Biochemist: The target is YigI, a medium/long-chain acyl-CoA thioesterase from Chrysiogenaceae, or possibly one domain of it. We start from a 78-residue minibinder.

Target: MDTAPYLSRIADRQPGANPLMDFLQIEPVKMGPQEVQFCLRSSGDLAQGAGLVGGGILATLADEAMAHLCLFHLGDGKATVTVELTMRYLKPAMPGDTLIGRAFPVKMGRTIMHVEAEVLRERDNECLARSQAVFMAVGK

Starting binder: MARRYRDEDVLVIFRDQDGELVQVNKVPARVFEDDTAEVPVQTVEDRDGREVDASGTARLRRGPRNRLFATIVLPPRR

Co-folded model of the target and the binder:
Amino acid sequence: MDTAPYLSRIADRQPGANPLMDFLQIEPVKMGPQEVQFCLRSSGDLAQGAGLVGGGILATLADEAMAHLCLFHLGDGKATVTVELTMRYLKPAMPGDTLIGRAFPVKMGRTIMHVEAEVLRERDNECLARSQAVFMAVGK
Amino acid sequence: MARRYRDEDVLVIFRDQDGELVQVNKVPARVFEDDTAEVPVQTVEDRDGREVDASGTARLRRGPRNRLFATIVLPPRR
């Protein structure tokens, strides 16, 4: 039912709730007040010219995980936008890797939210990238 | 006679008594041939920050890529 709150639709994996996550096949594997984990199974379609998973893909996974942590904090009926996102790439991601975007709070205000994320390789939990971001509550 | 089951990871959607989303987590559960699962006790932080133990039997739903889902409702607040 399309009257369900947005986060419920994401938890239920409803098609169309988030077209970007549908396109990249990003799915939730943990959602809660202190942590969000999103999963992305990468393929050759996500490789850049040198054959690595594109850095922008890792950034998108991190950004979506952090955004949903912020939405969980804000509650139903609220929206958020990314104000600033910083990535530090530590190790390459290879096509075929399953990636986990793990987001957690730093300081969660009513309007401004400071969050961090890691991008992990699922098979061994190696940290491939770290992220910091600032989000702003908007609308409604 | 004991029912046949397999241990499988299930994405468990935890909801409160009002149906509000509390948490999603991957839980190893007993999955039976009739598409039900027994979810062992999990400690879950509710929306008020309280730790609550939740468990139960739920019907499974299969999502994209054959991921298994179940919903468990938290016990009523006292």

Where is the site?

Structural biologist: Along the target's strand around V29 and M31, and on nearby helices and loops. Binder V24 pairs backbones with target M31, while binder L21 rests against target L7, A11 and F72. Every structure and outcome here is computed, not measured in an assay.

Biochemist: Each step alters the baseline, the best binder so far. Where does R15M, V22A and Q23Y together land?

Structural biologist: Below it, in the prediction. Binder R15 had a hydrogen bond to target S8 and a salt bridge to target D12, which methionine cannot replace. V22 and Q23 only grazed the region around target M31. The variant cannot be placed reliably, so no swap can be singled out.

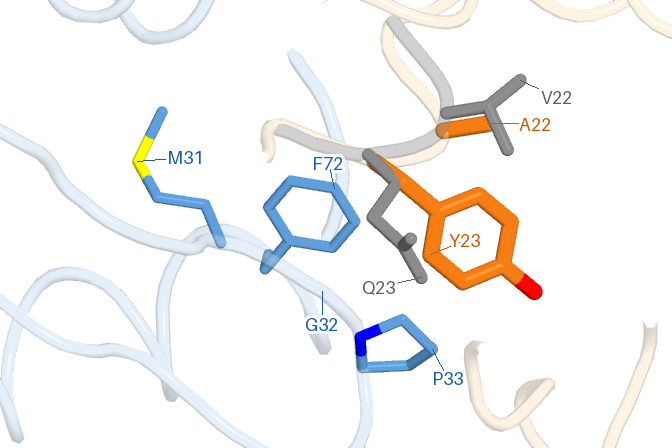
Q23Y and V22A near target M31, G32, P33 and F72, with old side chains gray, new ones orange and target residues blue. Each close-up shows one of several predicted models, with close polar atoms joined by dashes; the text goes by what most predictions agree on, which may be fewer bonds.

Biochemist: Tell me what L11D, L21F and R65L do to affinity.

Structural biologist: They lower predicted affinity. Binder L11 lay against target V29, L21 filled its hydrophobic patch, and R65 hydrogen-bonded to target Q25. Again the placement is too uncertain to read new contacts. The baseline stays.

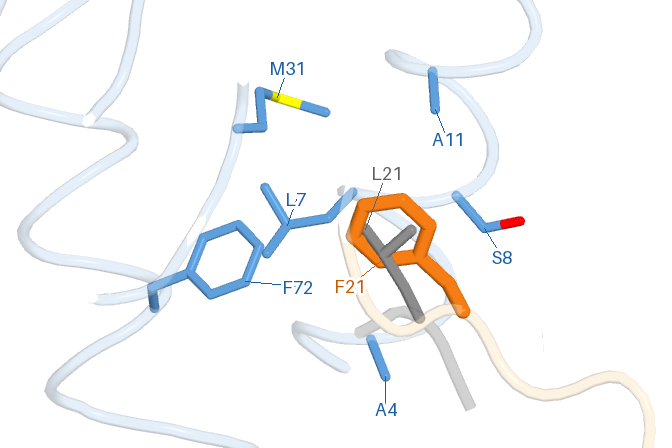
L21F near target L7, A11 and F72.

Biochemist: In what direction, if any, would L11D, R67H and F69L move binding?

Structural biologist: Upward, as modelled, and the pose shifts. Binder D11 leaves target V29 for a salt bridge with target R13. H67 gives up the arginine's bridge to target E27 and its proximity to positive R41, instead lying against target R13 and hydrogen-bonding to the D12 backbone. L69 loses the phenylalanine's contact with target R13, while binder E45 reaches target Q34. The credit is shared, and all three swaps enter the baseline.

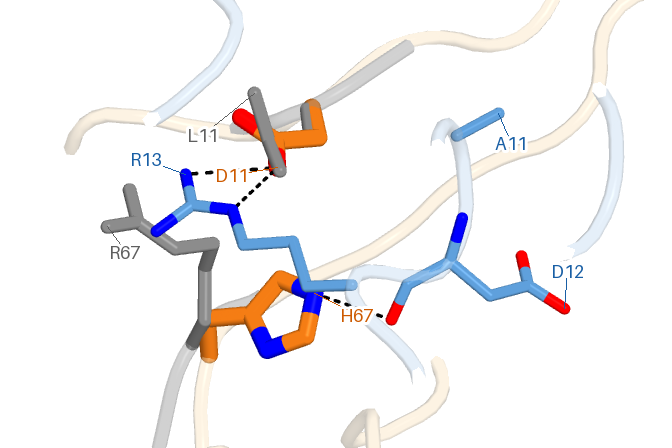
R67H and L11D near target A11, D12 and R13, with the old binder laid onto the new pose.

Biochemist: Does the L21M variant bind less well than that baseline?

Structural biologist: Yes, far less well by prediction. Methionine in this binder loop still touches target L7 and F72 and adds A11, so the contacts don't explain it. Perhaps branched leucine fits the patch better than a flexible chain. L21 stays.

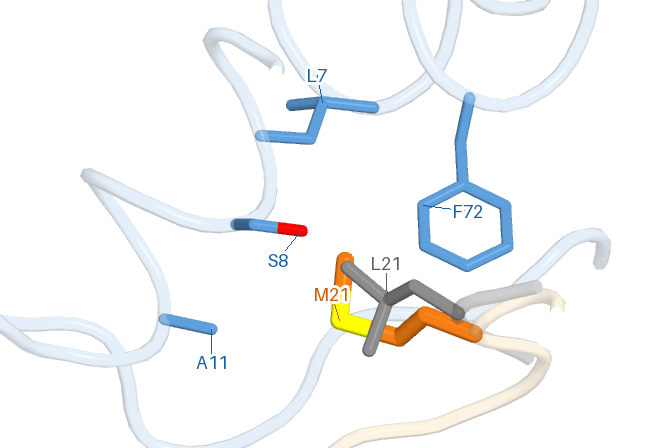
L21M near target L7, S8, A11 and F72.

Biochemist: Might K26R be expected to bind more poorly?

Structural biologist: No, it is predicted to bind better. On the binder's second strand, arginine keeps lysine's packing and backbone pairing with target V29. It adds a salt bridge to target E27 and a hydrogen bond to the P28 backbone. Its broad guanidinium group probably serves both, outweighing nearby positive target R13 and R41 and the loss of binder D11's bridge. R26 joins the baseline.

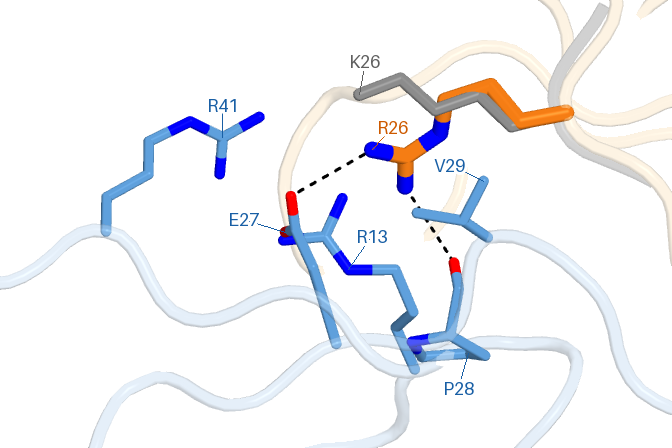
K26R near target R13, E27, P28, V29 and R41.

Biochemist: Classify the effect of G63A on binding.

Structural biologist: Sharply decreased, in the model. This strand glycine had no lasting target contact. Alanine touches target R13, but binder R26 loses its bond to target P28 and binder E45 leaves target Q34. The methyl may crowd the interface or disfavor a backbone shape that glycine allows.

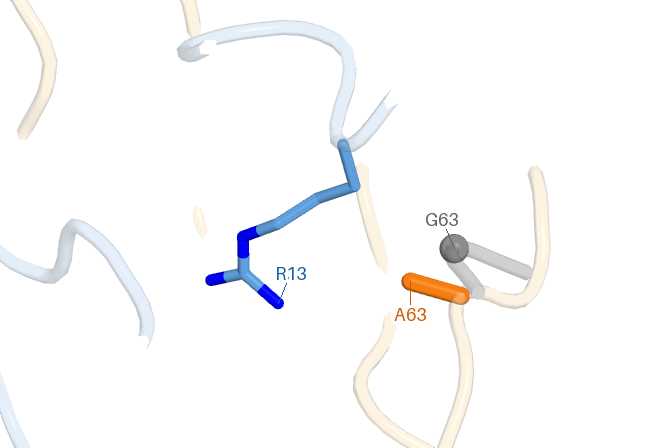
G63A beside target R13, with the old binder laid onto the new pose.

Biochemist: Where does D11L with E45F and H67G land?

Structural biologist: Below the baseline, as computed. Leucine gains packing on target R13, P28 and V29, but F45 lets go of target Q34, and glycine loses histidine's hold on target D12 and R13. Binder R26 trades target E27 and P28 for E122. The added hydrophobic contact apparently doesn't compensate.

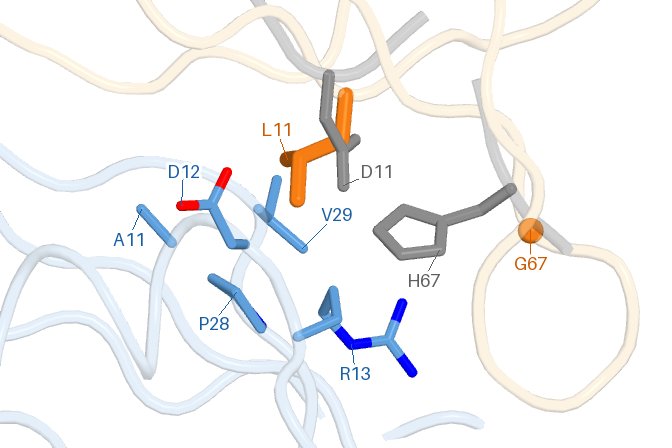
D11L and H67G near target A11, D12, R13, P28 and V29.

Biochemist: Tell me what E20I, E45M and R65F do to affinity.

Structural biologist: They lower predicted affinity greatly. In its binder loop, R65 had a salt bridge to target D22, a hydrogen bond to the R13 backbone and packing against P15. Phenylalanine can make neither polar bond, and lies by target Q25 and E27 in a shifted pose. M45 moves from target Q34 to P33, and I20 makes no lasting contact. Losing R65 is a plausible cause, but isn't isolated.

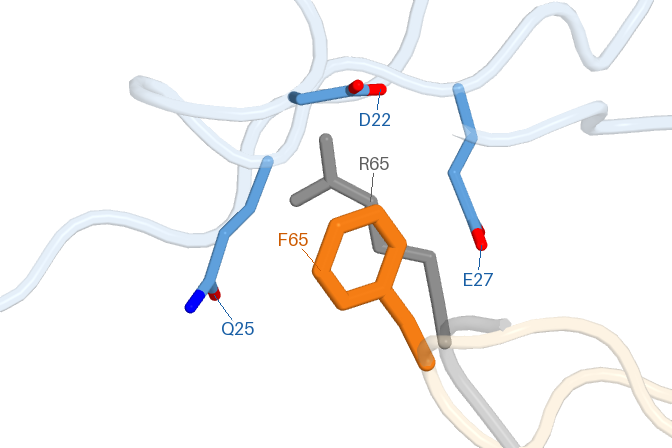
R65F near target D22, Q25 and E27, with the old binder laid onto the new pose.

Biochemist: Which way, if any, would I13E, R15Y and R47L move binding?

Structural biologist: Downward, the prediction says. Binder E13 still touches target A11 but brings negative charge beside target D12, which may be the cost. Y15 preserves the hydrogen bond to target S8. L47 stays against target P33 but loses the backbone bond to Q34.

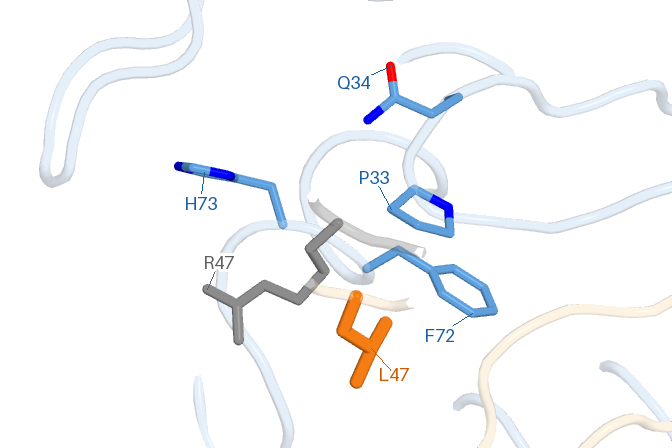
R47L near target P33, Q34, F72 and H73.

Biochemist: Does the variant with E20N, P64D and H67R bind less well?

Structural biologist: Yes, much less well as modelled, and the pose shifts. Binder P64 sat against target Q14 and P15, whereas aspartate only brushes target E27. R67 abandons the target's D12 backbone to bridge E27, near positive R13 and R41, and binder R26 loses its own E27 bridge. The two arginines may compete. N20 has no lasting contact.

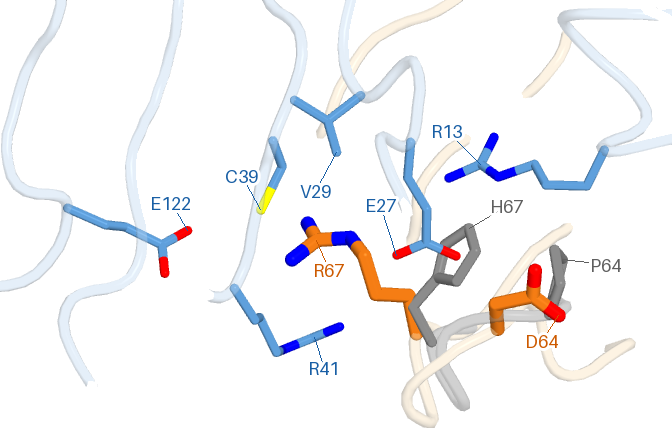
H67R and P64D near target R13, E27 and R41, with the old binder laid onto the new pose.

Biochemist: Might Q23S be expected to bind more poorly?

Structural biologist: Yes, far poorer binding is expected. This second-strand glutamine only skims target K30, M31, G32 and F72, and serine skims just M31. Yet binder R26 loses target P28, and binder E45 and D46 lose target Q34. Q23 may help seat the strand, though its light contacts hardly explain so large a drop.

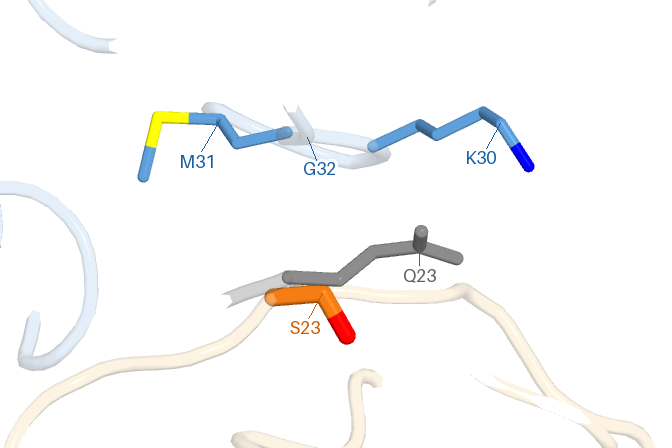
Q23S near target K30, M31 and G32.

Biochemist: Classify the effect of V22A, E45F and H67R.

Structural biologist: Decreased predicted binding. A22 grazes the same residues as valine, and F45 touches target P33 as well as Q34. R67 again exchanges histidine's contacts for a bridge to target E27, near R41. Binder R26 loses target P28, and binder D46 loses target Q34. That hints at a preference for H67, without isolating it.

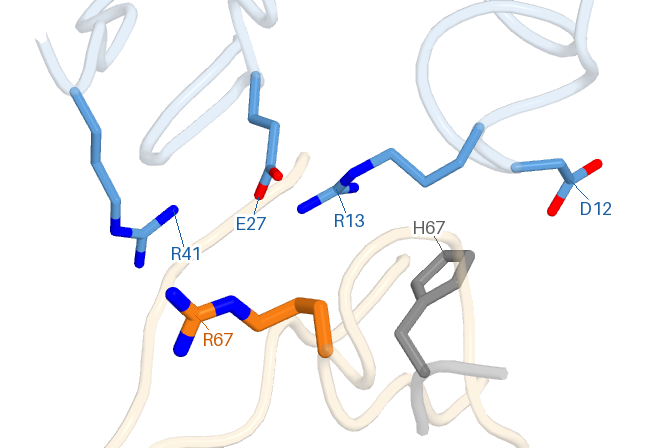
H67R near target D12, R13, E27 and R41.

Biochemist: Where does E20D alone land?

Structural biologist: Far below the baseline, by prediction. Binder E20 sits in a loop near target D76, another acid, and the shorter aspartate withdraws from it. That ought to ease repulsion, so the local contacts offer no explanation. Farther away, the same links to target P28 and Q34 vanish as with Q23S.

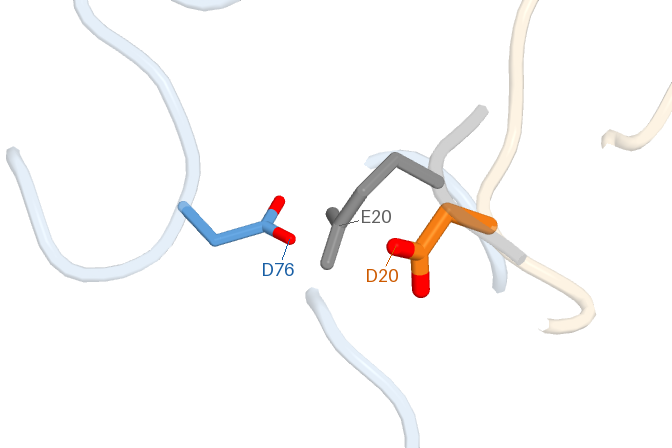
E20D near target D76.

Biochemist: Tell me what E20D does to affinity alongside R61E and R65E.

Structural biologist: Together they lower predicted affinity greatly. Binder R61 bridged target D12 and R65 bridged target D22. Reversing their charges removes both bridges, and the pose shifts, with E65 only brushing target Q25, E27 and R41. Here D20 stays near target D76. Since E20D alone is so costly, the reversals' share is unclear.

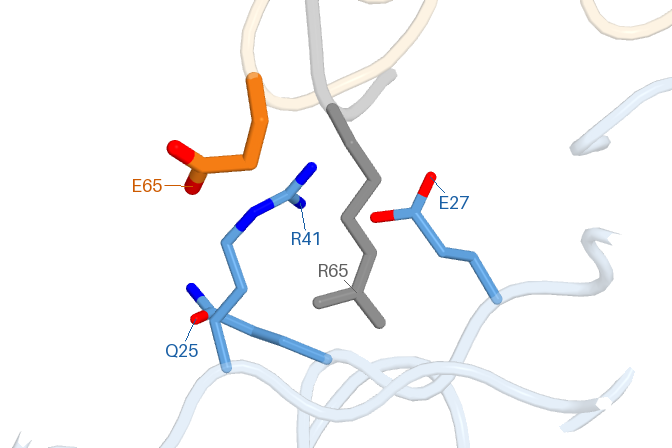
R65E near target Q25, E27 and R41, with the old binder laid onto the new pose.

Biochemist: In what direction, if any, would R47Q move binding?

Structural biologist: Neither way; predicted binding stays about level. Glutamine in this binder loop keeps the packing on target P33 and the backbone bond to Q34, so positive charge seems dispensable. Its added hydrogen bonds to the target's F72 and H73 backbones bring no clear gain. The baseline keeps R47.

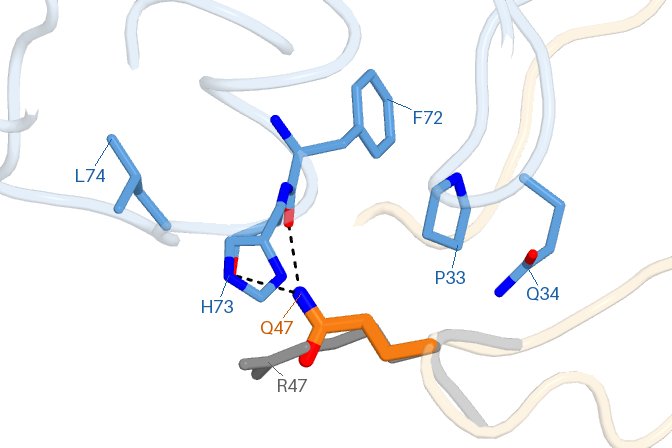
R47Q near target P33, Q34, F72 and H73.

Biochemist: Does Q23L bind less well than the baseline?

Structural biologist: Yes, far less well in the model. Leucine still skims target M31, G32 and F72 but misses K30, and the links to target P28 and Q34 go, as with serine. Since both a small polar and a larger hydrophobic replacement fall short, glutamine's reach and amide may matter together.

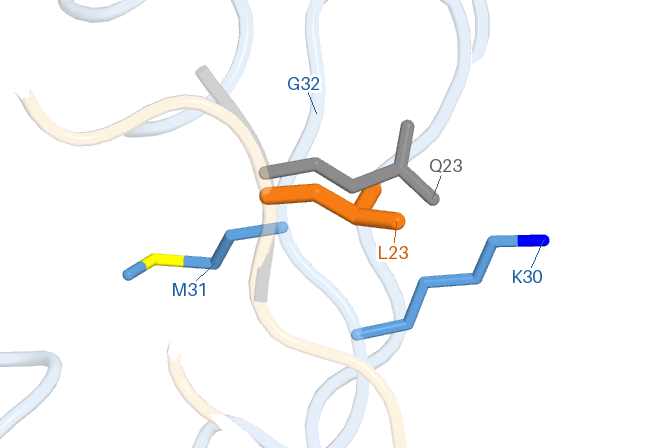
Q23L near target K30, M31 and G32.

Biochemist: Might I13F, F32R and E45Y be expected to bind more poorly?

Structural biologist: Yes, poorer binding is expected. F13 spreads from target A11 onto D12, while binder R15 loses target S8 and binder L21 loses target L7. The ring may crowd that helix, though the swaps can't be separated. Y45 keeps target Q34, and binder position 32 stays clear of the target with either residue.

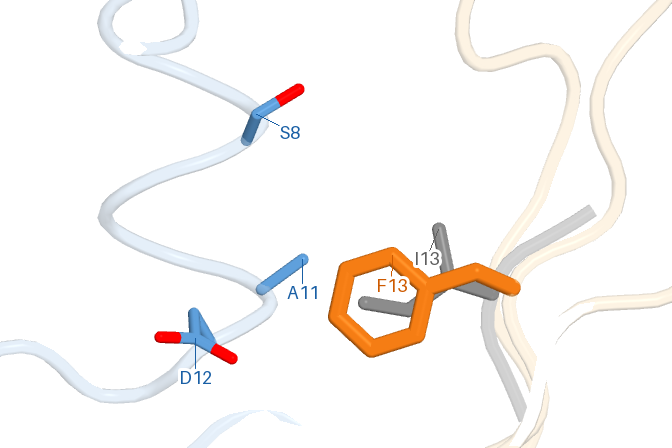
I13F near target S8, A11 and D12.

Biochemist: Which design comes out best overall?

Structural biologist: The one carrying L11D, K26R, R67H and F69L. Its modelled interface is confident, and its predicted binding is far better than the start's.

Final binder: MARRYRDEDVDVIFRDQDGELVQVNRVPARVFEDDTAEVPVQTVEDRDGREVDASGTARLRRGPRNHLLATIVLPPRR

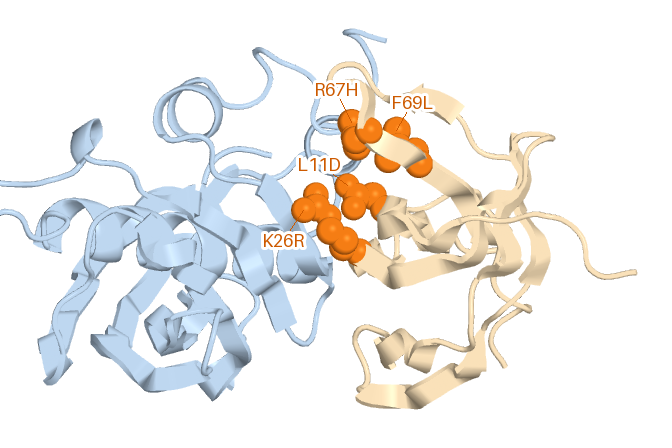
The final complex, with the target pale blue, the binder pale orange and side chains that differ from the start as orange spheres.

Biochemist: So what does this target want from a binder?

Structural biologist: The predictions favor a strand whose V24 and R26 pair backbones with target M31 and V29, with arginine also reaching target E27 and P28. They favor leucine at binder 21 against target L7 and F72, along with glutamate at 20, glutamine at 23 and glycine at 63, despite those three making little contact.

Less firmly, since the evidence comes from combined swaps, they favor binder arginines at 61 and 65 facing target D12 and D22, and H67 and P64 against the target's stretch from D12 to P15. A moderate hydrophobe at binder 13 suits target A11. Binder residues 45 to 47 hold target P33 and Q34, with arginine or glutamine serving at 47.

Avoid acids facing target D12 or D22, and swaps that pull binder R26 off target P28. Don't assume that a conservative swap is harmless or that an extra contact improves predicted binding.